One methionine stands out on the biotin/lipoyl-binding carrier protein from Saccharopolyspora sp. HNM0983. It sits in a loop, just before a lysine, and side chains from both halves of our starting antibody Fv gather around it.

The target: MAEEIRAEMVANVMSVSVTAGDRVGDGDALVLLESMKMEIPVLSEVSGTVAQVGVQAGDVVQEGDLIATVE

The starting Fv: VH: QVQLQQSGAELVRPGTSVKVSCKASGYTFTKYLMEWIKQRPGQGLEWIGVILPLLGTTNYNEKFRVKATLTADKSSSTAYMQLSSLTSDDSAVYFCARINYYYWGQGTLVTVSA VL: DIVMTQAAPSVPVTPGESVSISCRSSKSLLFSEGIYLLFWFLQRPGQSPQVLIYRRSNLASGVPDRFSGSGSGTAFTLRISRVEAEDVGVYYCMQNFEVPFTFGSGTRLEIK

In silico complex, binder last:
């Protein structure tokens, strides 16, 4: 079952650590966000294969925007 | 569901320290930033600072940088705020709130009395 | 720091009527195209603040659609249509544009 990882606040995407097809474990970093002058890692909450990545470095995201899907 | 349960009211003397807790449940504690807000009667709301529980990193309102210390205990899903060198100006209700402010603790009254 | 100004400390209203509450910022809150980092909160007596509006005009989950937010640049408005008794409390704007985040002084909604 696919898990969608979505942004929880307005943030800048600093970097993306994965691409579709990558295997990730629970707690692996997917994306690094910046908000409030703080770097905020977005971690997978499940082990699986990255099905898609919905952001790229330089993007602005807001609450609800898809970051990645892990199957 | 998501709940932020704060520690009870504190009556403390000037010059001492106090530590307020905010226990989170119903969500992954480390995933979300936790913020602290001060409210004095008649003076509205002041933002104290924020902590990312995952890393323990913080950013403070400069007004509170010496006064407040924010910490988090990942194993108990509890955020803490310590206020040092208490004065009457520190008497207030203190709230924890999760990022985007949908969820607030119930507030902790701190009273500094000689 | 960004100063948030709510010029009216209170606004009286008759139930069923509409009211607008104003907020101004000392700096533009435009973060990116269409994204203004402004919140509106309601604090009812004895309660924690409740988010009503995020990003200037987005209605928070569970908030009735008789609440709406508007504005641009440095001037923002919360509109409450068909005011009900449960709307009594203090309304705060807050900027989420830069640290430290700052609140307006509040506007008390009072039933006539």

Nothing here is measured: every structure and binding outcome is a computed prediction. Numbering runs sequentially along each chain, not by an antibody scheme. Binder residues are marked heavy or light, and unmarked residues belong to the target.

That methionine is Met36. Nearby, Met38, Ile40, Pro41 and Leu43 form a nonpolar stretch of strand, while loops supply Met9, Val10, Gln62 and the acidic Glu8, Glu45 and Glu63. Each round mutates the running best, initially the starting Fv, and is compared with it.

## Round 1: heavy L52G/N100Q

Heavy Leu52, in CDR-H2, only grazes the strand from Met38 to Pro41. Heavy Asn100, in CDR-H3, hydrogen-bonds to the Glu8 backbone.

Bottom line on L52G/N100Q: poorer predicted binding. The longer glutamine loses that bond and merely brushes Glu8, Met9 and Glu63, while the glycine skims only Met38. Heavy Lys31 gains a salt bridge to Glu8, apparently too little to compensate. Either mutation could be responsible.

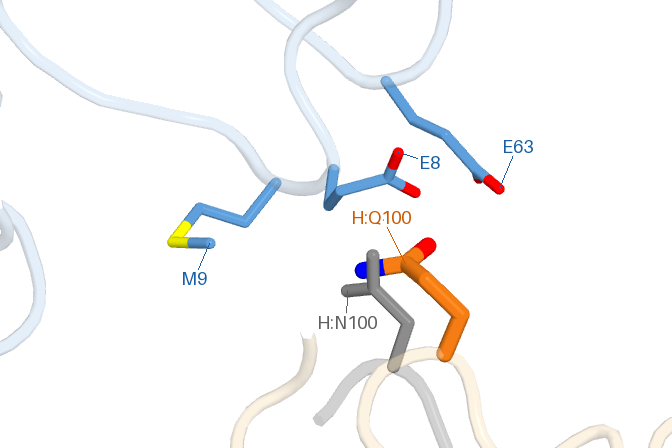
Heavy N100Q beside Glu8, Met9 and Glu63, with the old side chain gray, the new one orange and target residues blue. In every panel, a dashed line is a polar contact in that particular model; the text follows the consensus of the predictions, so the two can differ.

## Round 2: heavy N59D

Heavy Asn59, in CDR-H2, hydrogen-bonds to the Met36 backbone and rests against Met38.

With N59D, the binder is predicted to hold the target more loosely. The aspartate makes no lasting contact, and heavy Val50 loses touch with Met36. Aspartate has asparagine's shape but cannot donate a hydrogen bond, and its charge probably sits badly among methionines.

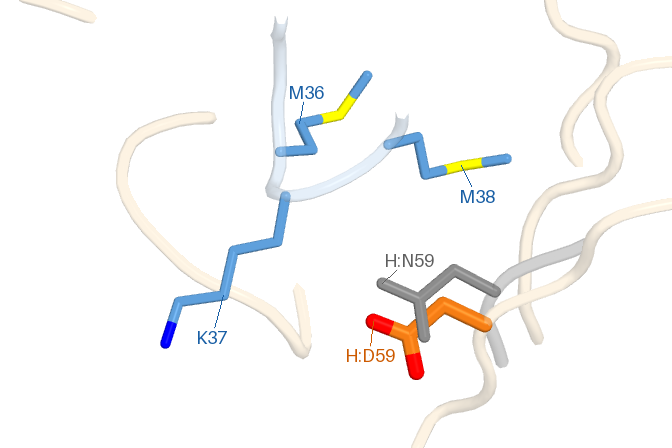
Heavy N59D with Met36, Lys37 and Met38.

## Round 3: heavy L33N/L55K

Heavy Leu33, in CDR-H1, nestles against Met36, Met38 and Ile40. Heavy Leu55, in CDR-H2, lies against Pro41.

The L33N/L55K form is expected to grip the target far less tightly. The complex cannot be modelled reliably, so there are no new contacts to read. Polar side chains plausibly suit these greasy surfaces poorly, though we cannot divide the blame.

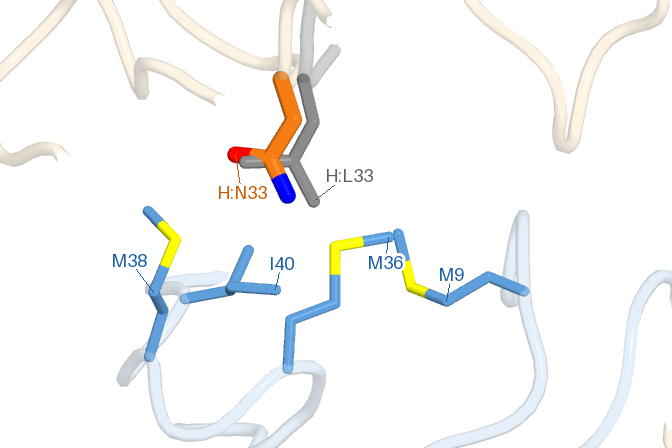
Heavy L33N overlaid on the earlier design's pose, with Met9, Met36, Met38 and Ile40.

## Round 4: heavy L33R

Now heavy Leu33 changes alone, trading its place against Met36, Met38 and Ile40 to arginine.

The computed call on L33R: far worse. Again no trustworthy binding arrangement emerges. A long, charged side chain probably cannot fit this nonpolar spot, and this time the loss belongs to one position.

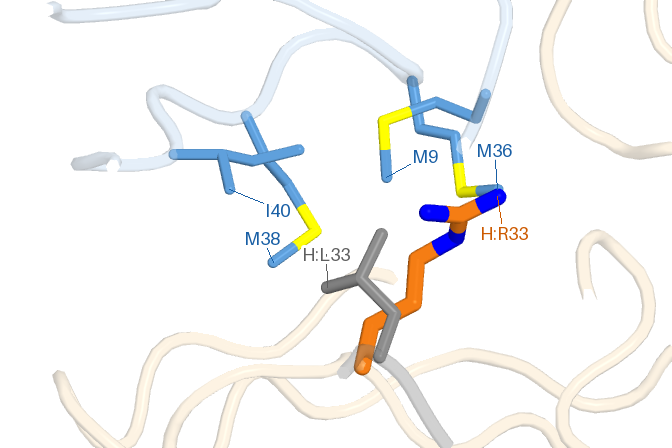
Heavy L33R overlaid on the earlier design's pose, with Met9, Met36, Met38 and Ile40.

## Round 5: light L37I

Light Leu37, in CDR-L1, touches Val10. Isoleucine has the same atoms but branches closer to the backbone.

The L37I variant is predicted to bind much less strongly than the running best. The isoleucine still touches Val10, so the contacts don't explain the drop. Its branching may disturb the loop.

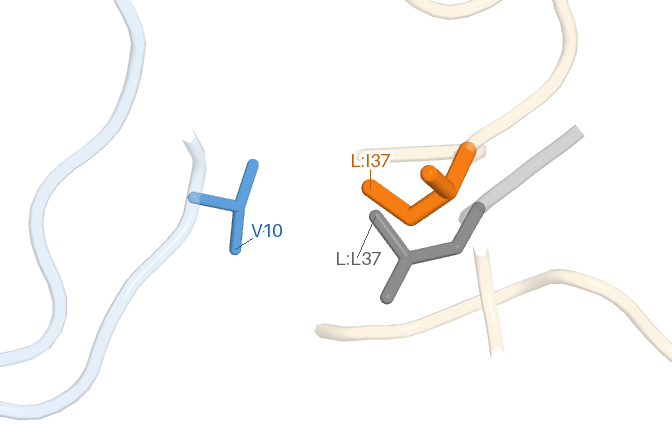
Light L37I next to Val10.

## Round 6: heavy N100H

Histidine replaces heavy Asn100, the hydrogen-bond partner of the Glu8 backbone.

The N100H variant's predicted affinity decreases. The ring leans against Met9, but the backbone bond is gone. A precisely placed polar group seems worth more here than extra surface contact.

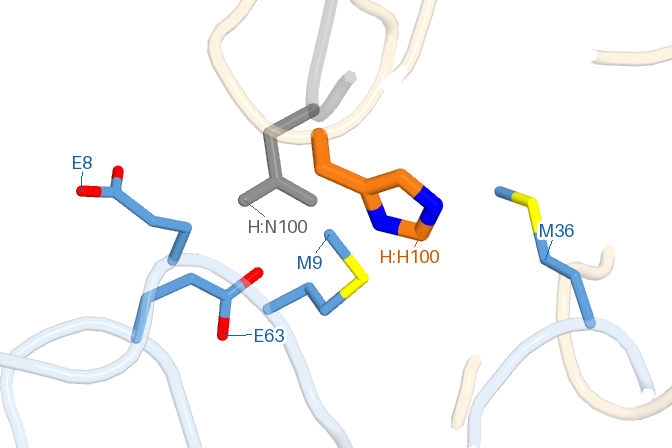
Heavy N100H among Glu8, Met9, Met36 and Glu63.

## Round 7: heavy I99V

Heavy Ile99, in CDR-H3, touches Met9 and Met36. Valine is one carbon smaller.

Bottom line on I99V: improved predicted binding, making this the running best. The valine keeps Met9 but lets go of Met36, and heavy Leu33 loses Ile40. Next door, however, heavy Asn100 now rests against Glu63 and hydrogen-bonds to it. Trimming this side chain may let the loop settle where the asparagine reaches both partners.

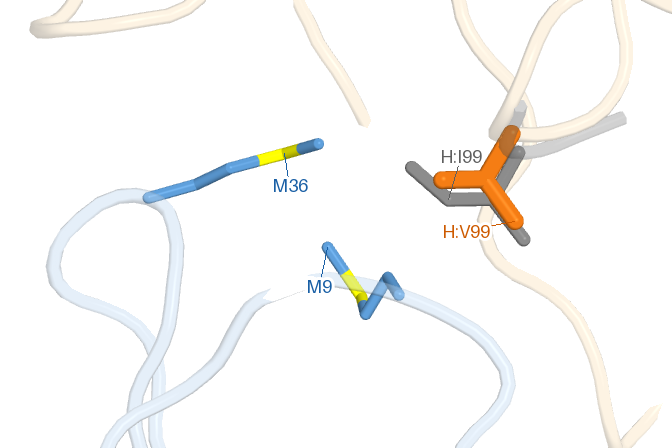
Heavy I99V with Met9 and Met36.

## Round 8: heavy L55F and light F101V

Heavy Leu55 lies against Pro41, and light Phe101, in CDR-L3, against Met36.

This pair is predicted to bind the target far more loosely. The new phenylalanine keeps Pro41, but the small valine scarcely reaches Met36. Heavy Leu33 also loses Met36, though it regains Ile40, and light Ile35 makes contact with Val10. Uncovering Met36 is a likely cost, but neither mutation is tested alone.

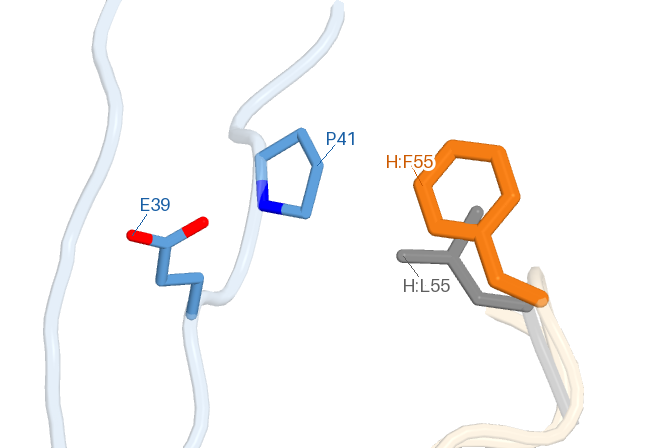
Heavy L55F beside Glu39 and Pro41.

## Round 9: heavy V99Q and light N96G

Heavy Val99 touches Met9. Light Asn96, in CDR-L3, has no consistent contact with the target.

This form is predicted to grip the target far more tightly, and both mutations carry forward into the new running best. Neither new residue does much directly: the glutamine grazes Glu8 and Met9, and the glycine stays clear of the target. Around them, heavy Leu33 regains Ile40 and light Ile35 settles against Val10 and Gln62, while heavy Asn100 keeps its Glu63 hydrogen bond with less close contact. The loops may seat better overall, but we cannot credit either mutation separately.

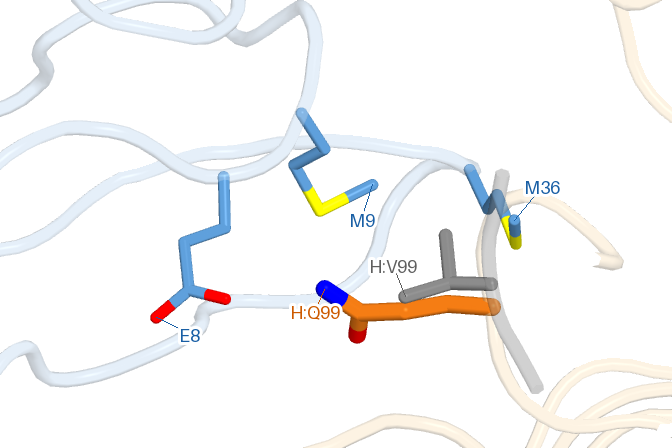
Heavy V99Q with Glu8, Met9 and Met36.

## Round 10: heavy N100R

Heavy Asn100 now hydrogen-bonds to both the Glu8 backbone and Glu63. Arginine brings a positive charge to this acidic area.

The computed call on N100R: far worse. The arginine only brushes Glu63, both bonds vanish, and the framework residue light Tyr54 loses Glu63 too. Heavy Leu33 and heavy Leu52 pick up Met38 and Ile40, respectively. Opposite charge evidently cannot rescue a side chain that is probably too long.

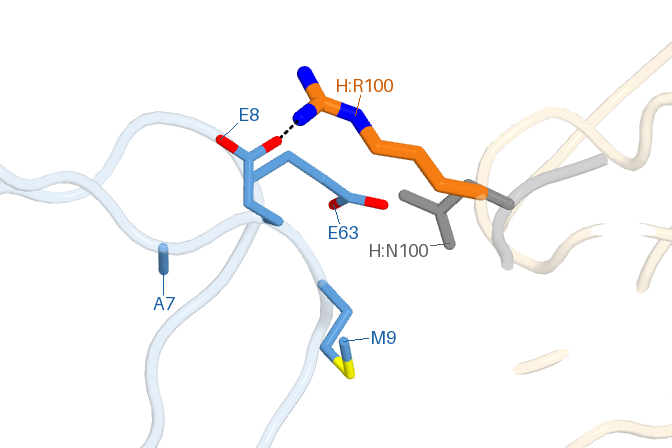
Heavy N100R near Ala7, Glu8, Met9 and Glu63.

## Round 11: heavy N100T and light F101Y

Threonine replaces heavy Asn100, with its bonds to Glu8 and Glu63, and light Phe101, against Met36, gains a hydroxyl.

This variant is expected to bind less strongly than the running best. The tyrosine stays on Met36. The threonine touches Met9, as heavy Gln99 now does, but makes neither hydrogen bond. Those missing bonds are the natural suspect, although this pair alone cannot settle it.

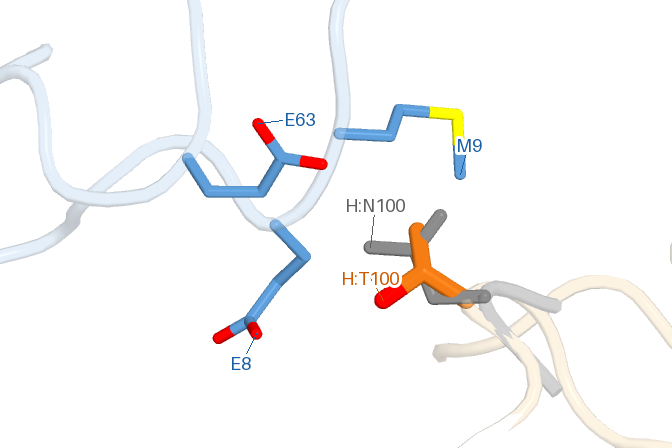
Heavy N100T with Glu8, Met9 and Glu63.

## Round 12: heavy V50I/L54V

Both positions are in CDR-H2. Heavy Val50 now touches Met36 and Met38, and heavy Leu54 spans Pro41 and Leu43.

The V50I/L54V variant's predicted affinity falls sharply. The isoleucine keeps only Met36, and the shorter valine loses Pro41 and hardly reaches Leu43. Heavy Leu33 gains Met38 and heavy Leu52 gains Ile40, while light Tyr54 loses Glu63. Both swaps stay hydrophobic, so shape is the likely problem at one position or both.

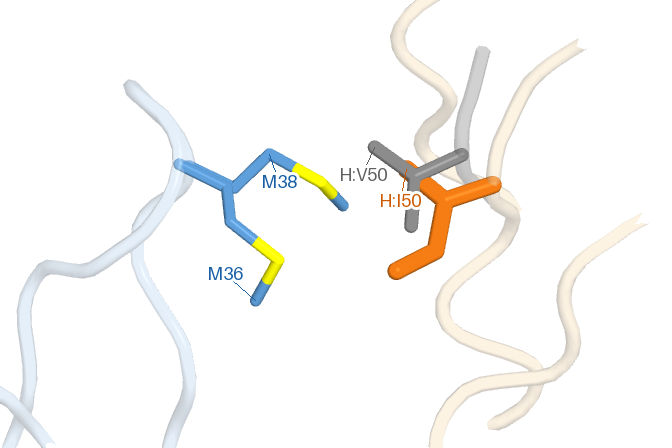
Heavy V50I beside Met36 and Met38.

## Round 13: heavy Y32G/L33W

In CDR-H1, heavy Tyr32 lies against Glu8 and hydrogen-bonds to it. Heavy Leu33 now contacts Met9, Met36 and Ile40.

Bottom line on Y32G/L33W: much poorer predicted binding, with no dependable model of the complex. Glycine removes the side chain that held Glu8, and tryptophan may overfill the leucine's space. Either could be enough.

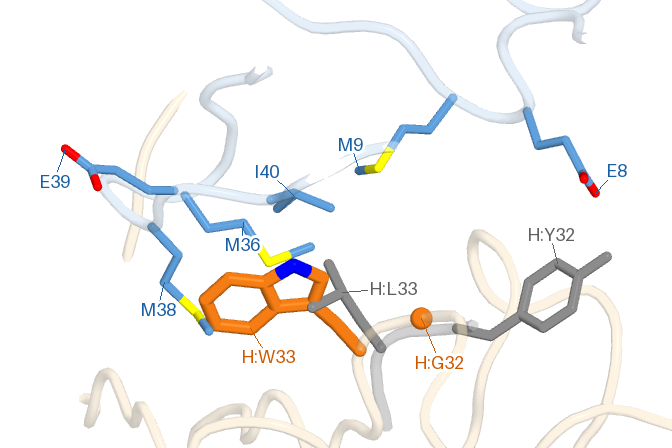
Heavy Y32G/L33W overlaid on the earlier design's pose, with Glu8, Met9, Met36, Met38, Glu39 and Ile40.

## Round 14: heavy K31H

Heavy Lys31, in CDR-H1, forms salt bridges with Glu8 and Glu45.

With K31H, the binder is predicted to hold the target more loosely. The histidine touches Glu45 but forms neither bridge. Shorter and mostly uncharged at neutral pH, it seems a poor stand-in between two glutamates.

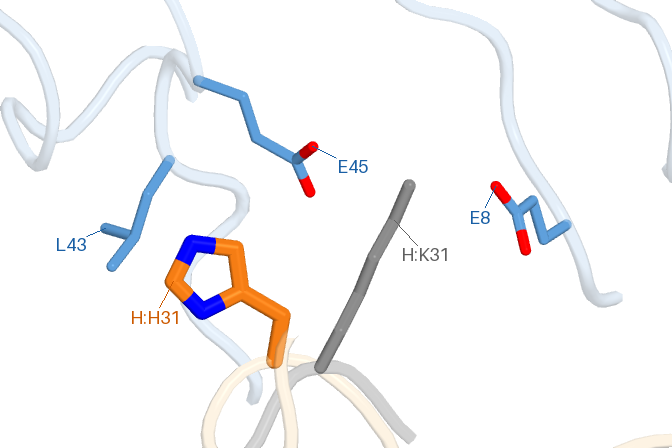
Heavy K31H with Glu8, Leu43 and Glu45.

## Round 15: heavy L54I/N100T

Heavy Leu54 covers Pro41 and Leu43, and heavy Asn100 bonds to Glu8 and Glu63.

The L54I/N100T form is expected to grip the target far less tightly. The isoleucine only skims Leu43 and the threonine only skims its two glutamates, though heavy Leu52 gains Ile40. The drop exceeds that of round 11, which also had N100T, suggesting that isoleucine adds a cost. Like valine, it branches early and misses Pro41.

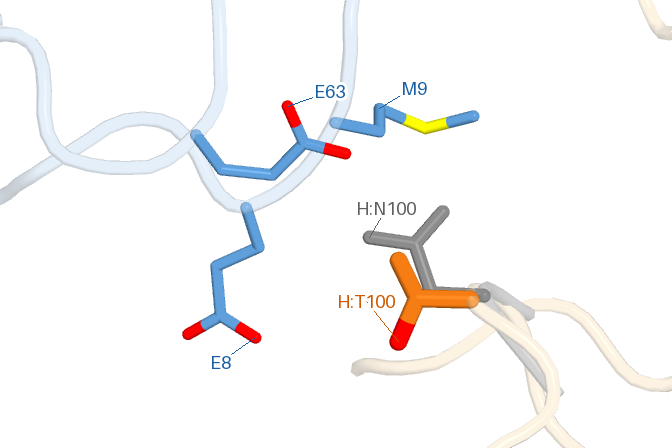
Heavy N100T alongside Glu8, Met9 and Glu63.

## Round 16: heavy Y32F and light R55Y

Heavy Tyr32 touches and hydrogen-bonds to Glu8. Light Arg55, in CDR-L2, touches Val10 and Gln62, hydrogen-bonds to Gln62 and forms a salt bridge with Glu63.

The computed call on this pair: worse. The new rings keep contact with Glu8 and Val10, respectively, but all three polar links disappear. Light Ile35 and light Tyr54 lose their contacts too. Heavy Gln99 gains a bond to the Glu8 backbone and heavy Leu52 reaches Ile40, yet the lost links probably outweigh these, in shares we cannot separate.

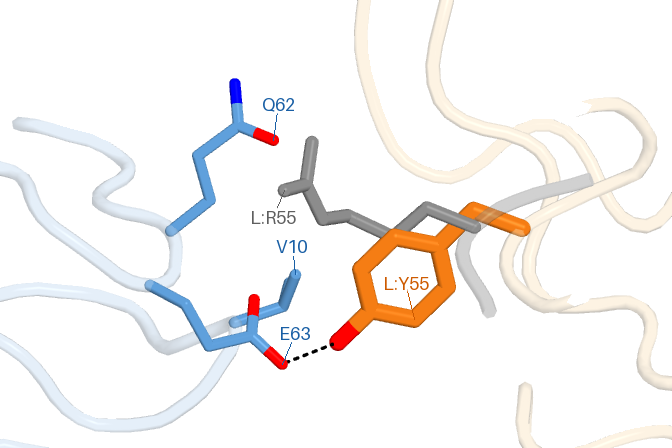
Light R55Y with Val10, Gln62 and Glu63.

## Round 17: light F101Y

Light Phe101, which lies against Met36, becomes tyrosine on its own.

The F101Y variant is predicted to bind about as strongly as the running best, which stays unchanged. The ring still covers Met36, and the hydroxyl seems to make little difference. That points to heavy N100T as the cause of the loss in round 11.

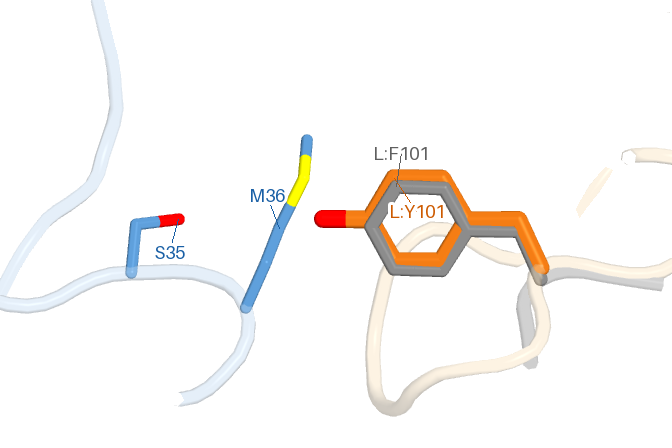
Light F101Y beside Ser35 and Met36.

## What this target wants

The best design comes from round 9. It differs from the start by heavy I99Q and light N96G, has a confidently modelled interface, and is predicted to bind far better.

Its sequence: VH: QVQLQQSGAELVRPGTSVKVSCKASGYTFTKYLMEWIKQRPGQGLEWIGVILPLLGTTNYNEKFRVKATLTADKSSSTAYMQLSSLTSDDSAVYFCARQNYYYWGQGTLVTVSA VL: DIVMTQAAPSVPVTPGESVSISCRSSKSLLFSEGIYLLFWFLQRPGQSPQVLIYRRSNLASGVPDRFSGSGSGTAFTLRISRVEAEDVGVYYCMQGFEVPFTFGSGTRLEIK

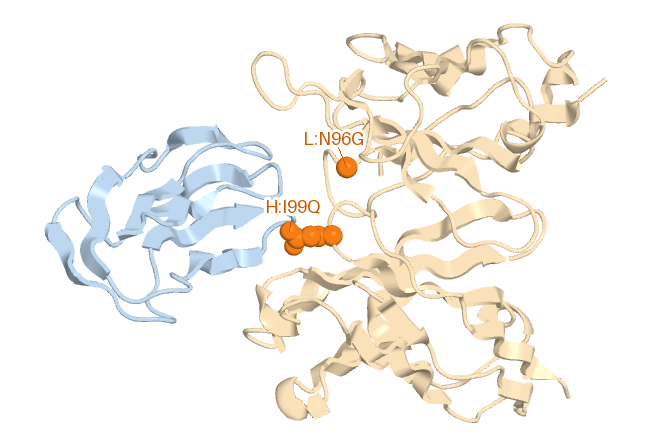
The whole final complex, with the target pale blue, the binder pale orange and the side chains that differ from the start as orange spheres.

The predictions favor a close-fitting nonpolar cradle for Met36, built from heavy Leu33, heavy Val50, light Val99 and an aromatic ring at light 101, either phenylalanine or tyrosine. They also favor leucines at heavy 54 and 55 over the Pro41 and Leu43 patch, and at light 37 against Val10, although the heavy 54 and 55 evidence comes from paired mutations.

Around that core, they favor well-placed polar partners: heavy Asn59 for the Met36 backbone, heavy Asn100 for the Glu8 backbone and Glu63, and heavy Lys31 for Glu8 and Glu45. Heavy Tyr32 and light Arg55, tested only in pairs, also look worth keeping. The room for improvement appears at heavy 99, where less hydrophobic bulk is favored, and possibly at light 96.

The predictions argue against charge at heavy 33 or an acid at heavy 59, against trading heavy Asn100's hydrogen bonds for size or charge, and against assuming that isoleucine or valine can stand in for leucine.